How does a small helical protein grip a surface where charged arginines sit among aromatic rings, serines and exposed backbone? That is the problem posed by this site on the retrovirus-related Pol polyprotein of Elysia marginata.

The target sequence: MSSAAGPRNQQLFLTDSYSGRRFLVDTGAQVSAVPASRFDRRSGPNDNPLQAANGTTIATYGSRNVSLCFNGRTYTARLIVADIRQPLLGADFSGSIIYW

Our starting minibinder, of 94 residues: MSKEELIKIAEDLKERILALIKKLAKNEKAYNKARKVLEMLISDIKKGDADSEDVADVFEIIESYLNNISEEAFEELRELFSQLRDVVEKLQAQ

Predicted starting complex, target first:
């Protein structure tokens, strides 16, 4: 797992007009993910955690397909529901929006 | 507007959302999953335990259970949830 942020790079964000969420675009990440809601957490974490760049594990609560709208275009994304604070678009999604 | 009137509006929206979900769900399992999370949200709204972010979260979850609905259906569902969010915001202002 890796971060898009670096010493010389500005972070790229896309705002989903349906939810208002700002997604960090991180082409070094293998997956796309959103913060778990309290409704997601009621079932408890599943047995498929993610691994953060610092080696710690991140609990997950499943995945879902959602509609997102970036710059007036609608996309479907598969998002892992996880104990994160920052919504994330990884390499699994970035190919469907742009050619990087 | 009174708390009782706002709760009545939330109940009316629940019924309208359920009717739409019933038309859109591909099978009874998907319908029941969507119904259950909506009922949890409405119960929390009536107890004063929900905010607008909870409404958005539940909309997203229900969209995923319905899976691959038409753009027209998506917008219809979005509008109903937008009205439910407005009710929640007014309840919180009291």
């Amino acid at each position: 797992m890796s971060s898009a942020a670096g010493p010389r790079n500005q972070q790229l964000f896309l705002t989903d007009s349906y939810s208002g969420r700002r997604f960090l675009v991180d082409t070094g990440a293998q997956v796309s993910a959103v913060p778990a809601s309290r409704f997601d957490r009621r079932s408890g974490p599943n047995d498929n955690p993610l691994q953060a760049a610092n080696g710690t594990t991140i609990a997950t609560y499943g995945s879902r397909n959602v509609s997102l709208c970036f710059n007036g275009r609608t996309y479907t994304a598969r998002l892992i529901v996880a104990d994160i604070r920052q919504p994330l678009l990884g390499a699994d999604f970035s190919g469907s929006i742009i050619y990087w | 507007m009174s708390k009782e009137e706002l709760i009545k509006i939330a109940e009316d929206l629940k019924e309208r959302i359920l009717a739409l979900i019933k038309k859109l769900a591909k099978n009874e399992k998907a319908y029941n999953k969507a119904r259950k999370v909506l009922e949890m949200l409405i119960s929390d709204i009536k107890k004063g335990d929900a905010d607008s972010e909870d409404v958005a979260d539940v909309f997203e979850i229900i969209e995923s259970y319905l899976n691959n609905i038409s753009e027209e259906a998506f917008e219809e569902l979005r509008e109903l949830f937008s009205q439910l969010r407005d009710v929640v915001e007014k309840l919180q202002a009291q």

Every structure and outcome here is a computer prediction, not a measurement. Each design is made from the best so far, the baseline, and compared with it.

Does the binder bind the target better with its Phe74, in helix 4, changed to Lys?

Result: No, predicted binding is about the same, and Phe74 stays. The ring rests against target Tyr18 and Ser67, while lysine only grazes Ser67, and binder Glu63 loses its hydrogen bond to that serine's backbone. The contacts do not explain why these losses cost so little.

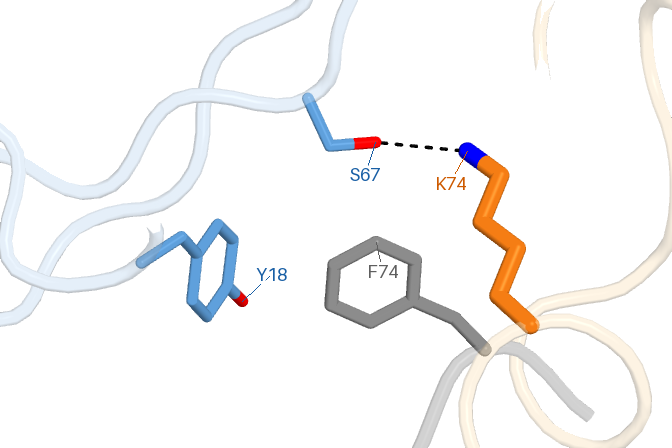
Phe74 to Lys, with the old side chain gray, the new one orange, and target Tyr18 and Ser67 blue. Throughout, dashed lines are the polar contacts of just the one model drawn; some don't hold up in repeat predictions, and the text doesn't count them.

Would you expect Ser52 to Ala, in helix 3, to help this binder engage the target?

Result: Yes, it is predicted to help, and Ala52 joins the baseline. Neither residue keeps contact with the target, so the gain may be indirect, perhaps through alanine's preference for helices.

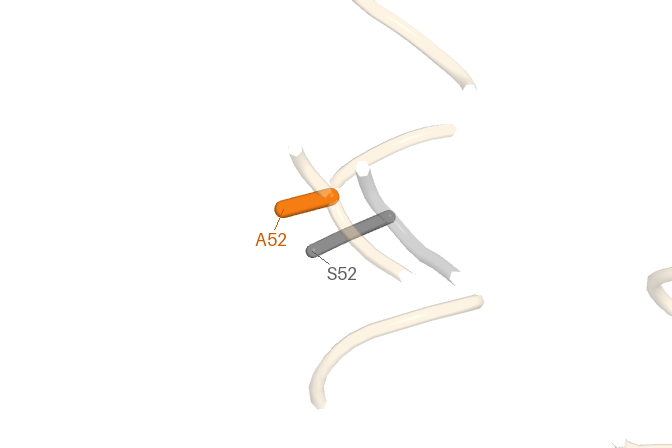
Ser52 to Ala, with no target residue near enough to draw.

Does the design with Glu63 to Gln, in helix 3, retain less affinity than the baseline?

Result: Yes, its predicted affinity is lower. Glutamate lies against target Val66 and Ser67, hydrogen bonding to the serine's backbone and side chain. Glutamine keeps only the backbone bond. Gains elsewhere, including a bond from binder Arg85 to the backbone of target Ser19, apparently fail to compensate.

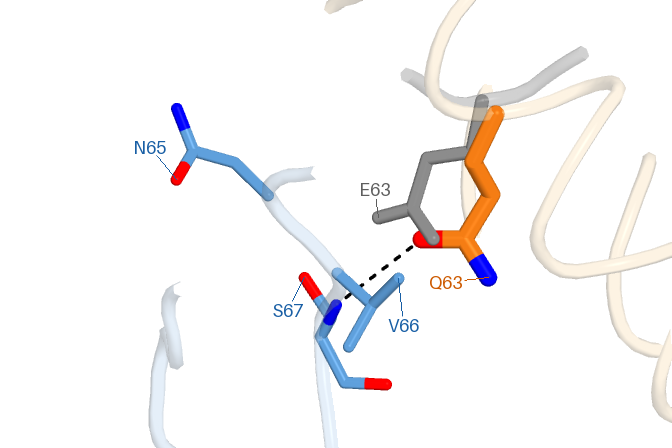
Glu63 to Gln, beside target Asn65, Val66 and Ser67.

How would you characterise the effect of Glu63 to Ile on binding?

Result: Very unfavourable: modelled binding suffers greatly. Isoleucine's side chain cannot hydrogen bond and finds no lasting contact. Binder Phe74 also loses its packing with target Ser67, as does binder Arg78 with target Tyr18.

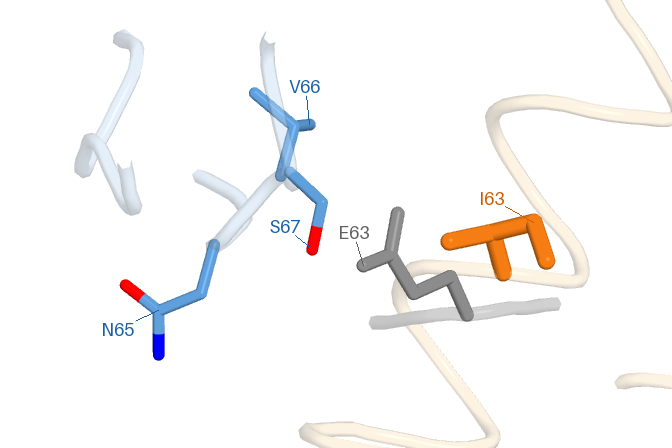
Glu63 to Ile, beside target Asn65, Val66 and Ser67.

Does the binder do better with Ile61 to Val, in helix 3?

Result: No, predicted binding is far worse. Isoleucine brushes target Ser37, Phe39, Asp40 and Arg64; valine reaches only the last two, and binder Glu63 loses its packing. Even light contacts may help seat the helix.

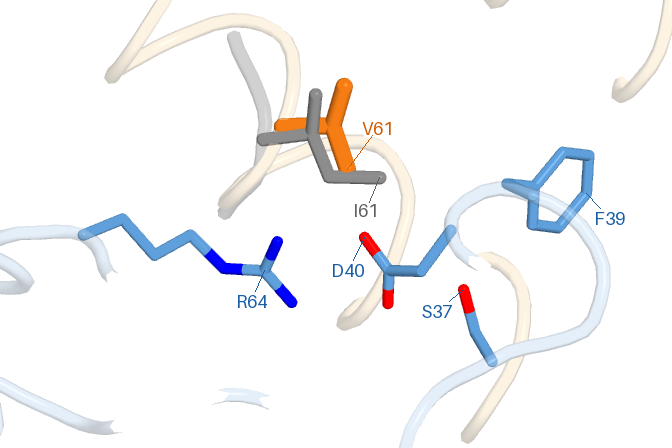
Ile61 to Val, among target Ser37, Phe39, Asp40 and Arg64.

Would you expect Asp54 to Ser in helix 3, together with Glu75 to Lys in helix 4, to help?

Result: No, the pair is predicted to hinder engagement severely. Aspartate forms a salt bridge with target Arg38 and leans on target Phe39, whereas serine scarcely reaches either. Lysine loses glutamate's faint contact with target Tyr18. The missing bridge is a plausible cause, but the changes are not tested separately.

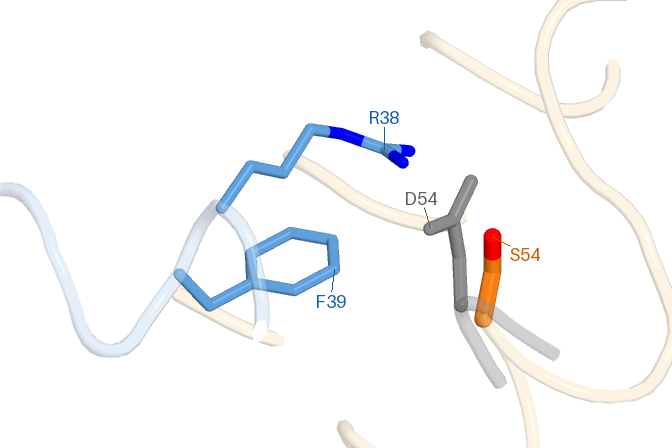
Asp54 to Ser, near target Arg38 and Phe39.

Does the design with Ala56 to Ile, in helix 3, retain less affinity than the baseline?

Result: No, it is predicted to hold more, and Ile56 is carried forward. Alanine has no stable contact, while isoleucine reaches target Ser19. The added packing seems to outweigh a lost salt bridge between binder Glu60 and target Arg64.

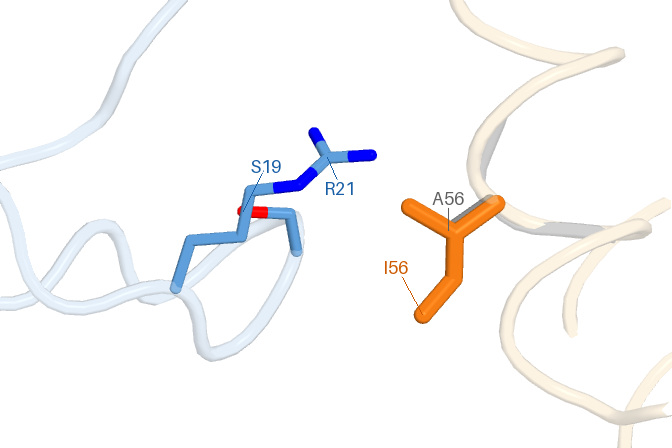
Ala56 to Ile, near target Ser19 and Arg21.

What effect does Asp54 to Arg have on binding?

Result: Very unfavourable: predicted binding falls sharply. The binder can no longer be placed reliably, so its new contacts are unknown. A positive charge replacing the partner of target Arg38 probably turns attraction into repulsion.

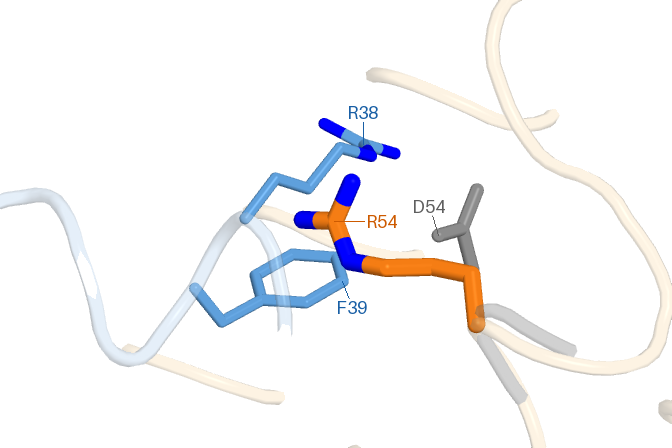
Asp54 to Arg, overlaid on the earlier pose beside target Arg38 and Phe39.

Does the binder bind better with Asp57 to Glu, in helix 3?

Result: No, it is predicted to bind worse. Both residues touch target Ser37, but glutamate loses the salt bridge to target Arg21. Since the charge is unchanged, length appears to matter.

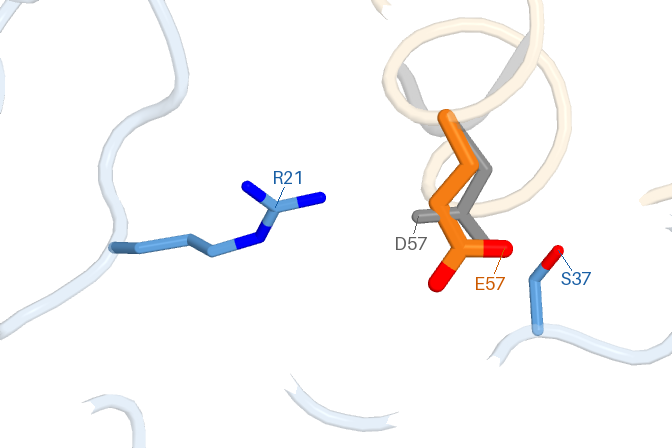
Asp57 to Glu, near target Arg21 and Ser37.

Would you expect Asp57 to His to help engagement?

Result: No, it is expected to hinder it. Histidine, usually neutral, still meets target Ser37 but forms no bridge with target Arg21. Binder Glu60 regains its bridge to target Arg64, which is apparently not enough.

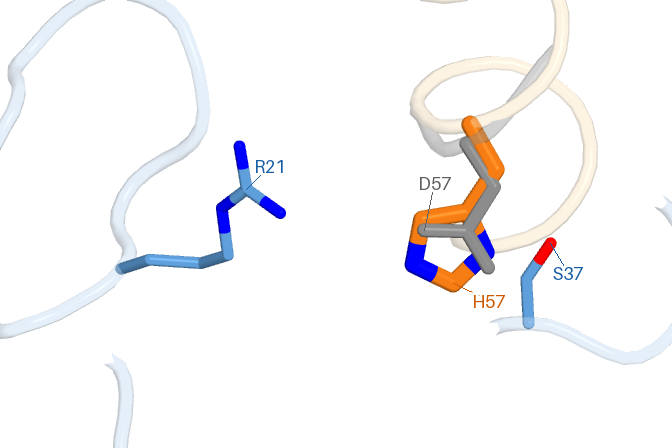
Asp57 to His, near target Arg21 and Ser37.

Does Phe74 to Tyr leave the binder with less affinity than the baseline?

Result: Yes, computed affinity drops. Both rings sit against target Tyr18 and Ser67, so the contacts leave the cost of the added hydroxyl unexplained.

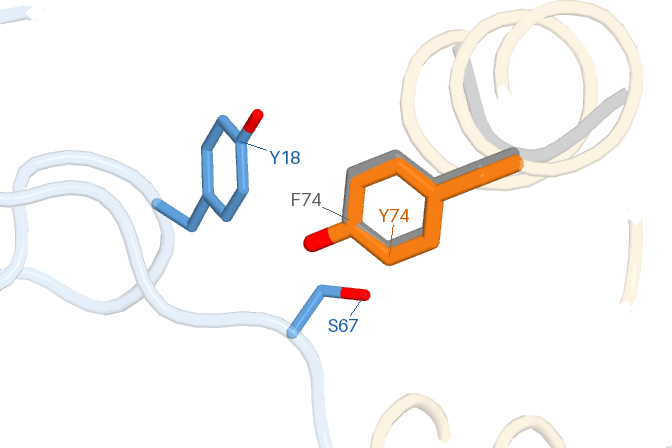
Phe74 to Tyr, beside target Tyr18 and Ser67.

How would you characterise the effect of Ile61 to Gln?

Result: Very unfavourable: modelled binding is much weaker. In this baseline, isoleucine packs against target Arg64; glutamine instead hydrogen bonds to target Asp40. A polar bond seems a poor substitute for that nonpolar fit.

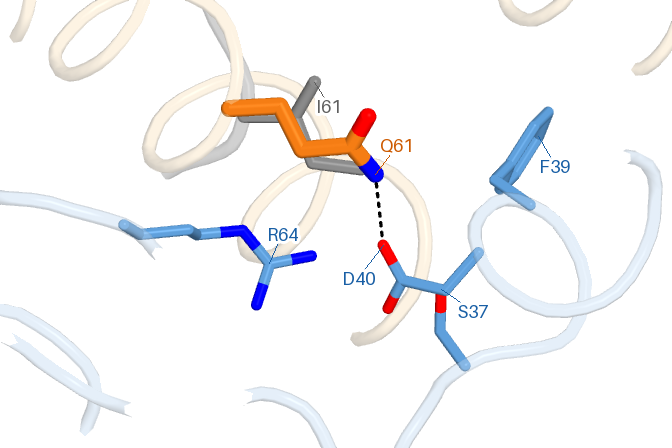
Ile61 to Gln, among target Ser37, Phe39, Asp40 and Arg64.

Does the binder bind better with Asp54 to Val?

Result: No, the prediction is far worse. Valine keeps contact with target Phe39 but cannot pair with target Arg38, and binder Val37 loses its own packing on Phe39. This suggests that position 54 needs its negative charge.

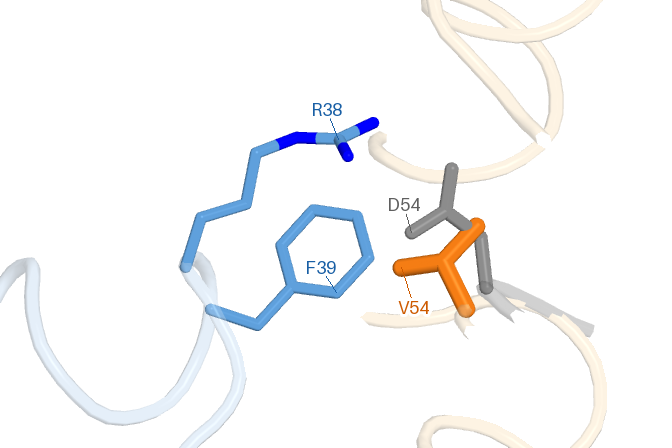
Asp54 to Val, near target Arg38 and Phe39.

Would you expect Asp54 to Arg combined with Ile61 to Ser to help?

Result: No, predicted engagement is far poorer. The binder adopts a different pose, with its Arg54 against target Tyr18 and its Ser61 against target Ser19 and Arg21, bonding to the Ser19 backbone. These contacts apparently cannot replace the old ones with target Arg38, Phe39 and Arg64.

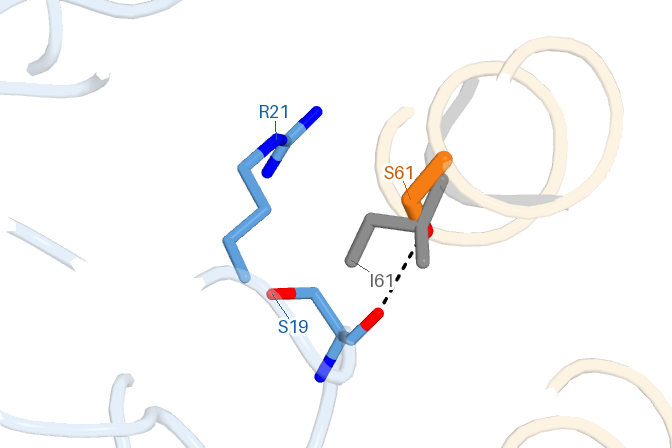
Ile61 to Ser, near target Ser19 and Arg21, with the old binder overlaid on the new pose.

Does the design with Asp57 to Gln retain less affinity than the baseline?

Result: Yes, it is predicted to retain far less. Glutamine still touches target Ser37 and adds a hydrogen bond to the backbone of target Pro35. Like glutamate and histidine, however, it loses the bridge to target Arg21, the likely common cause.

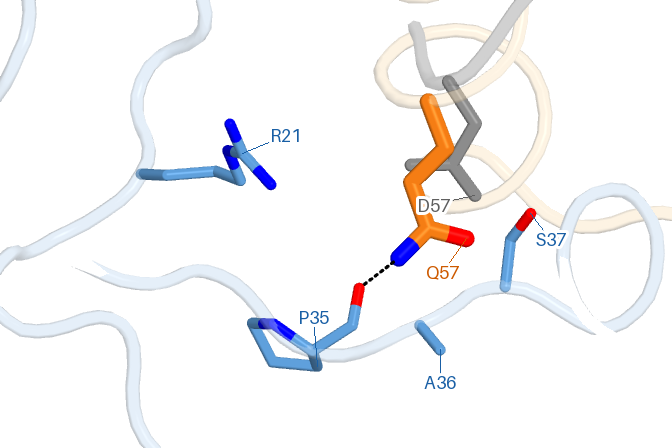
Asp57 to Gln, among target Arg21, Pro35, Ala36 and Ser37.

What is the effect of Ile61 to Leu together with Phe74 to Ala?

Result: Unfavourable: computed binding suffers. Leucine contacts target Phe39 instead of Arg64, and alanine gives up target Tyr18 and Ser67. Binder Glu63 also loses its hydrogen bonds to Ser67 and its packing with target Val66. We cannot assign the loss to either change alone.

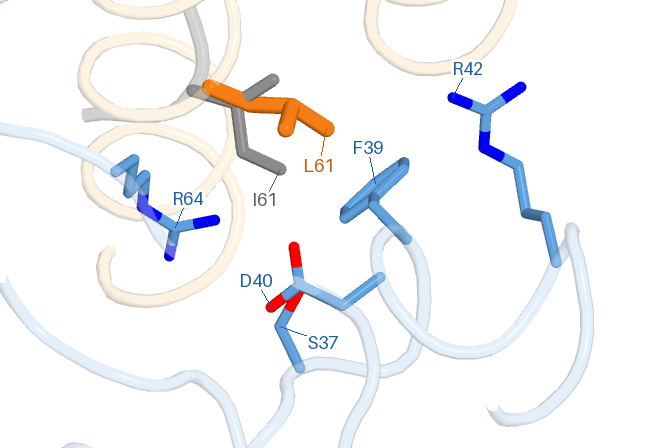
Ile61 to Leu, among target Ser37, Phe39, Asp40, Arg42 and Arg64.

Does the binder bind better with Ile56 to Leu?

Result: No, predicted binding is about the same, so Ile56 stays. Both side chains rest on target Ser19, suggesting that nonpolar bulk matters more here than branching.

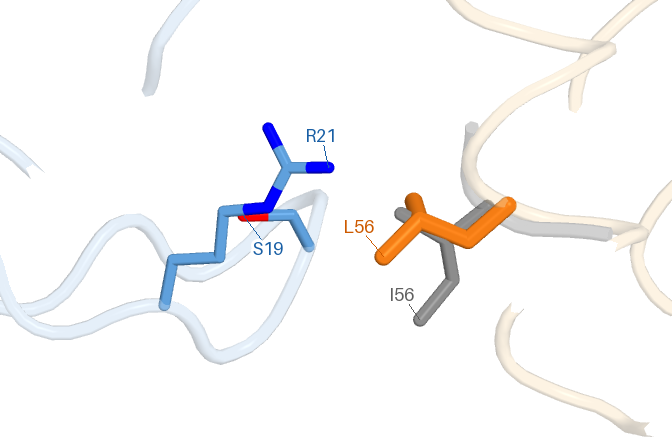
Ile56 to Leu, near target Ser19 and Arg21.

Would you expect Ser64 to Ile, in helix 3, together with Phe74 to Trp to help?

Result: No, they are predicted to hinder engagement greatly, and no reliable pose emerges. In the baseline, Ser64 lies against target Arg64 and bonds to the backbone of target Asn65, while Phe74 meets target Tyr18 and Ser67. Either larger replacement might crowd the interface.

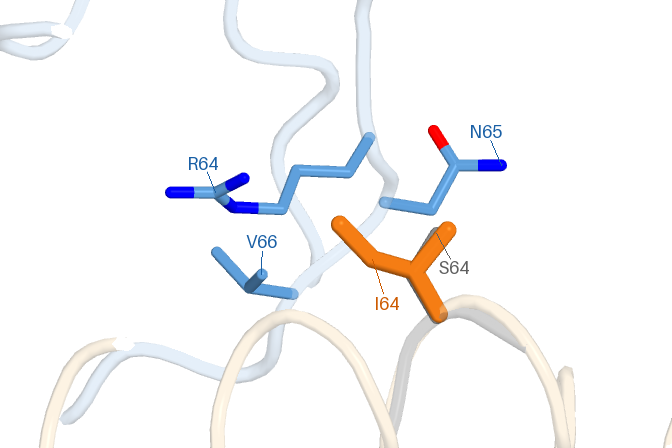
Ser64 to Ile, overlaid on the earlier pose beside target Arg64, Asn65 and Val66.

Does the design with Ser64 to Asp and, in helix 4, Arg78 to His retain less affinity than the baseline?

Result: No, it is predicted to hold more, and both changes are kept. Aspartate preserves serine's contacts and puts a negative charge near target Arg64, though no salt bridge appears. Histidine keeps arginine's packing against target Tyr18 and adds a hydrogen bond to that tyrosine's backbone. Either change, or both, may supply the gain.

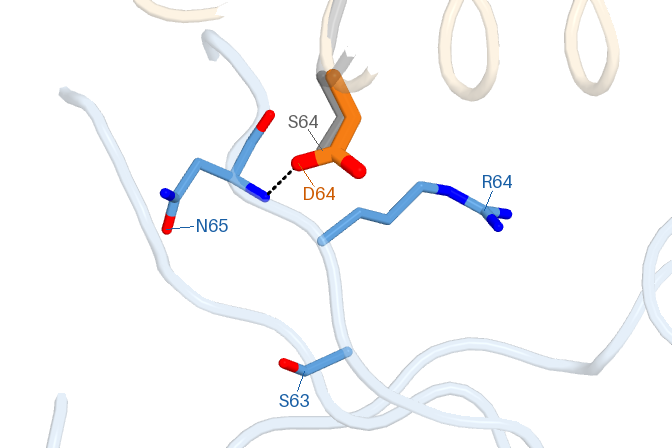
Ser64 to Asp, beside target Ser63, Arg64 and Asn65.

This last design is the best overall, with predicted binding far better than at the start. It carries Ser52 to Ala, Ala56 to Ile, Ser64 to Asp and Arg78 to His.

Its sequence: MSKEELIKIAEDLKERILALIKKLAKNEKAYNKARKVLEMLISDIKKGDADAEDVIDVFEIIEDYLNNISEEAFEELHELFSQLRDVVEKLQAQ

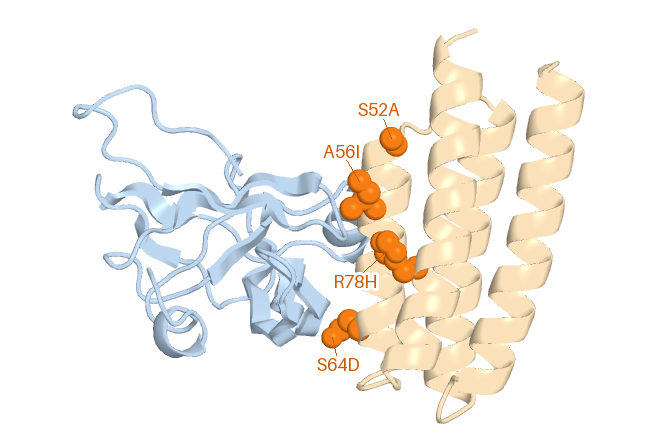
The final complex, with the target pale blue, the binder pale orange and the changed side chains as orange spheres.

What, then, does this target want? The predictions favour precisely placed acids along binder helix 3: Asp54 facing target Arg38, Asp57 facing target Arg21, and Glu63 hydrogen bonding to target Ser67. Binder Asp44, Glu53 and Glu60 add salt bridges, and binder Val37, Met40 and Val58 surround target Phe39, though these positions go untested.

Among the binder's nonpolar residues, the predictions favour isoleucine at 61, isoleucine or leucine at 56, and alanine at 52, off the contact surface. They favour Asp64 and His78 as a pair. At 74, phenylalanine does better than tyrosine, although lysine is tolerated in the starting design.

They weigh against removing or reversing the charge at 54, neutralising 57 or 63, lengthening the acid at 57, and making 61 smaller or polar. At this site, even one carbon more or less can weaken predicted binding.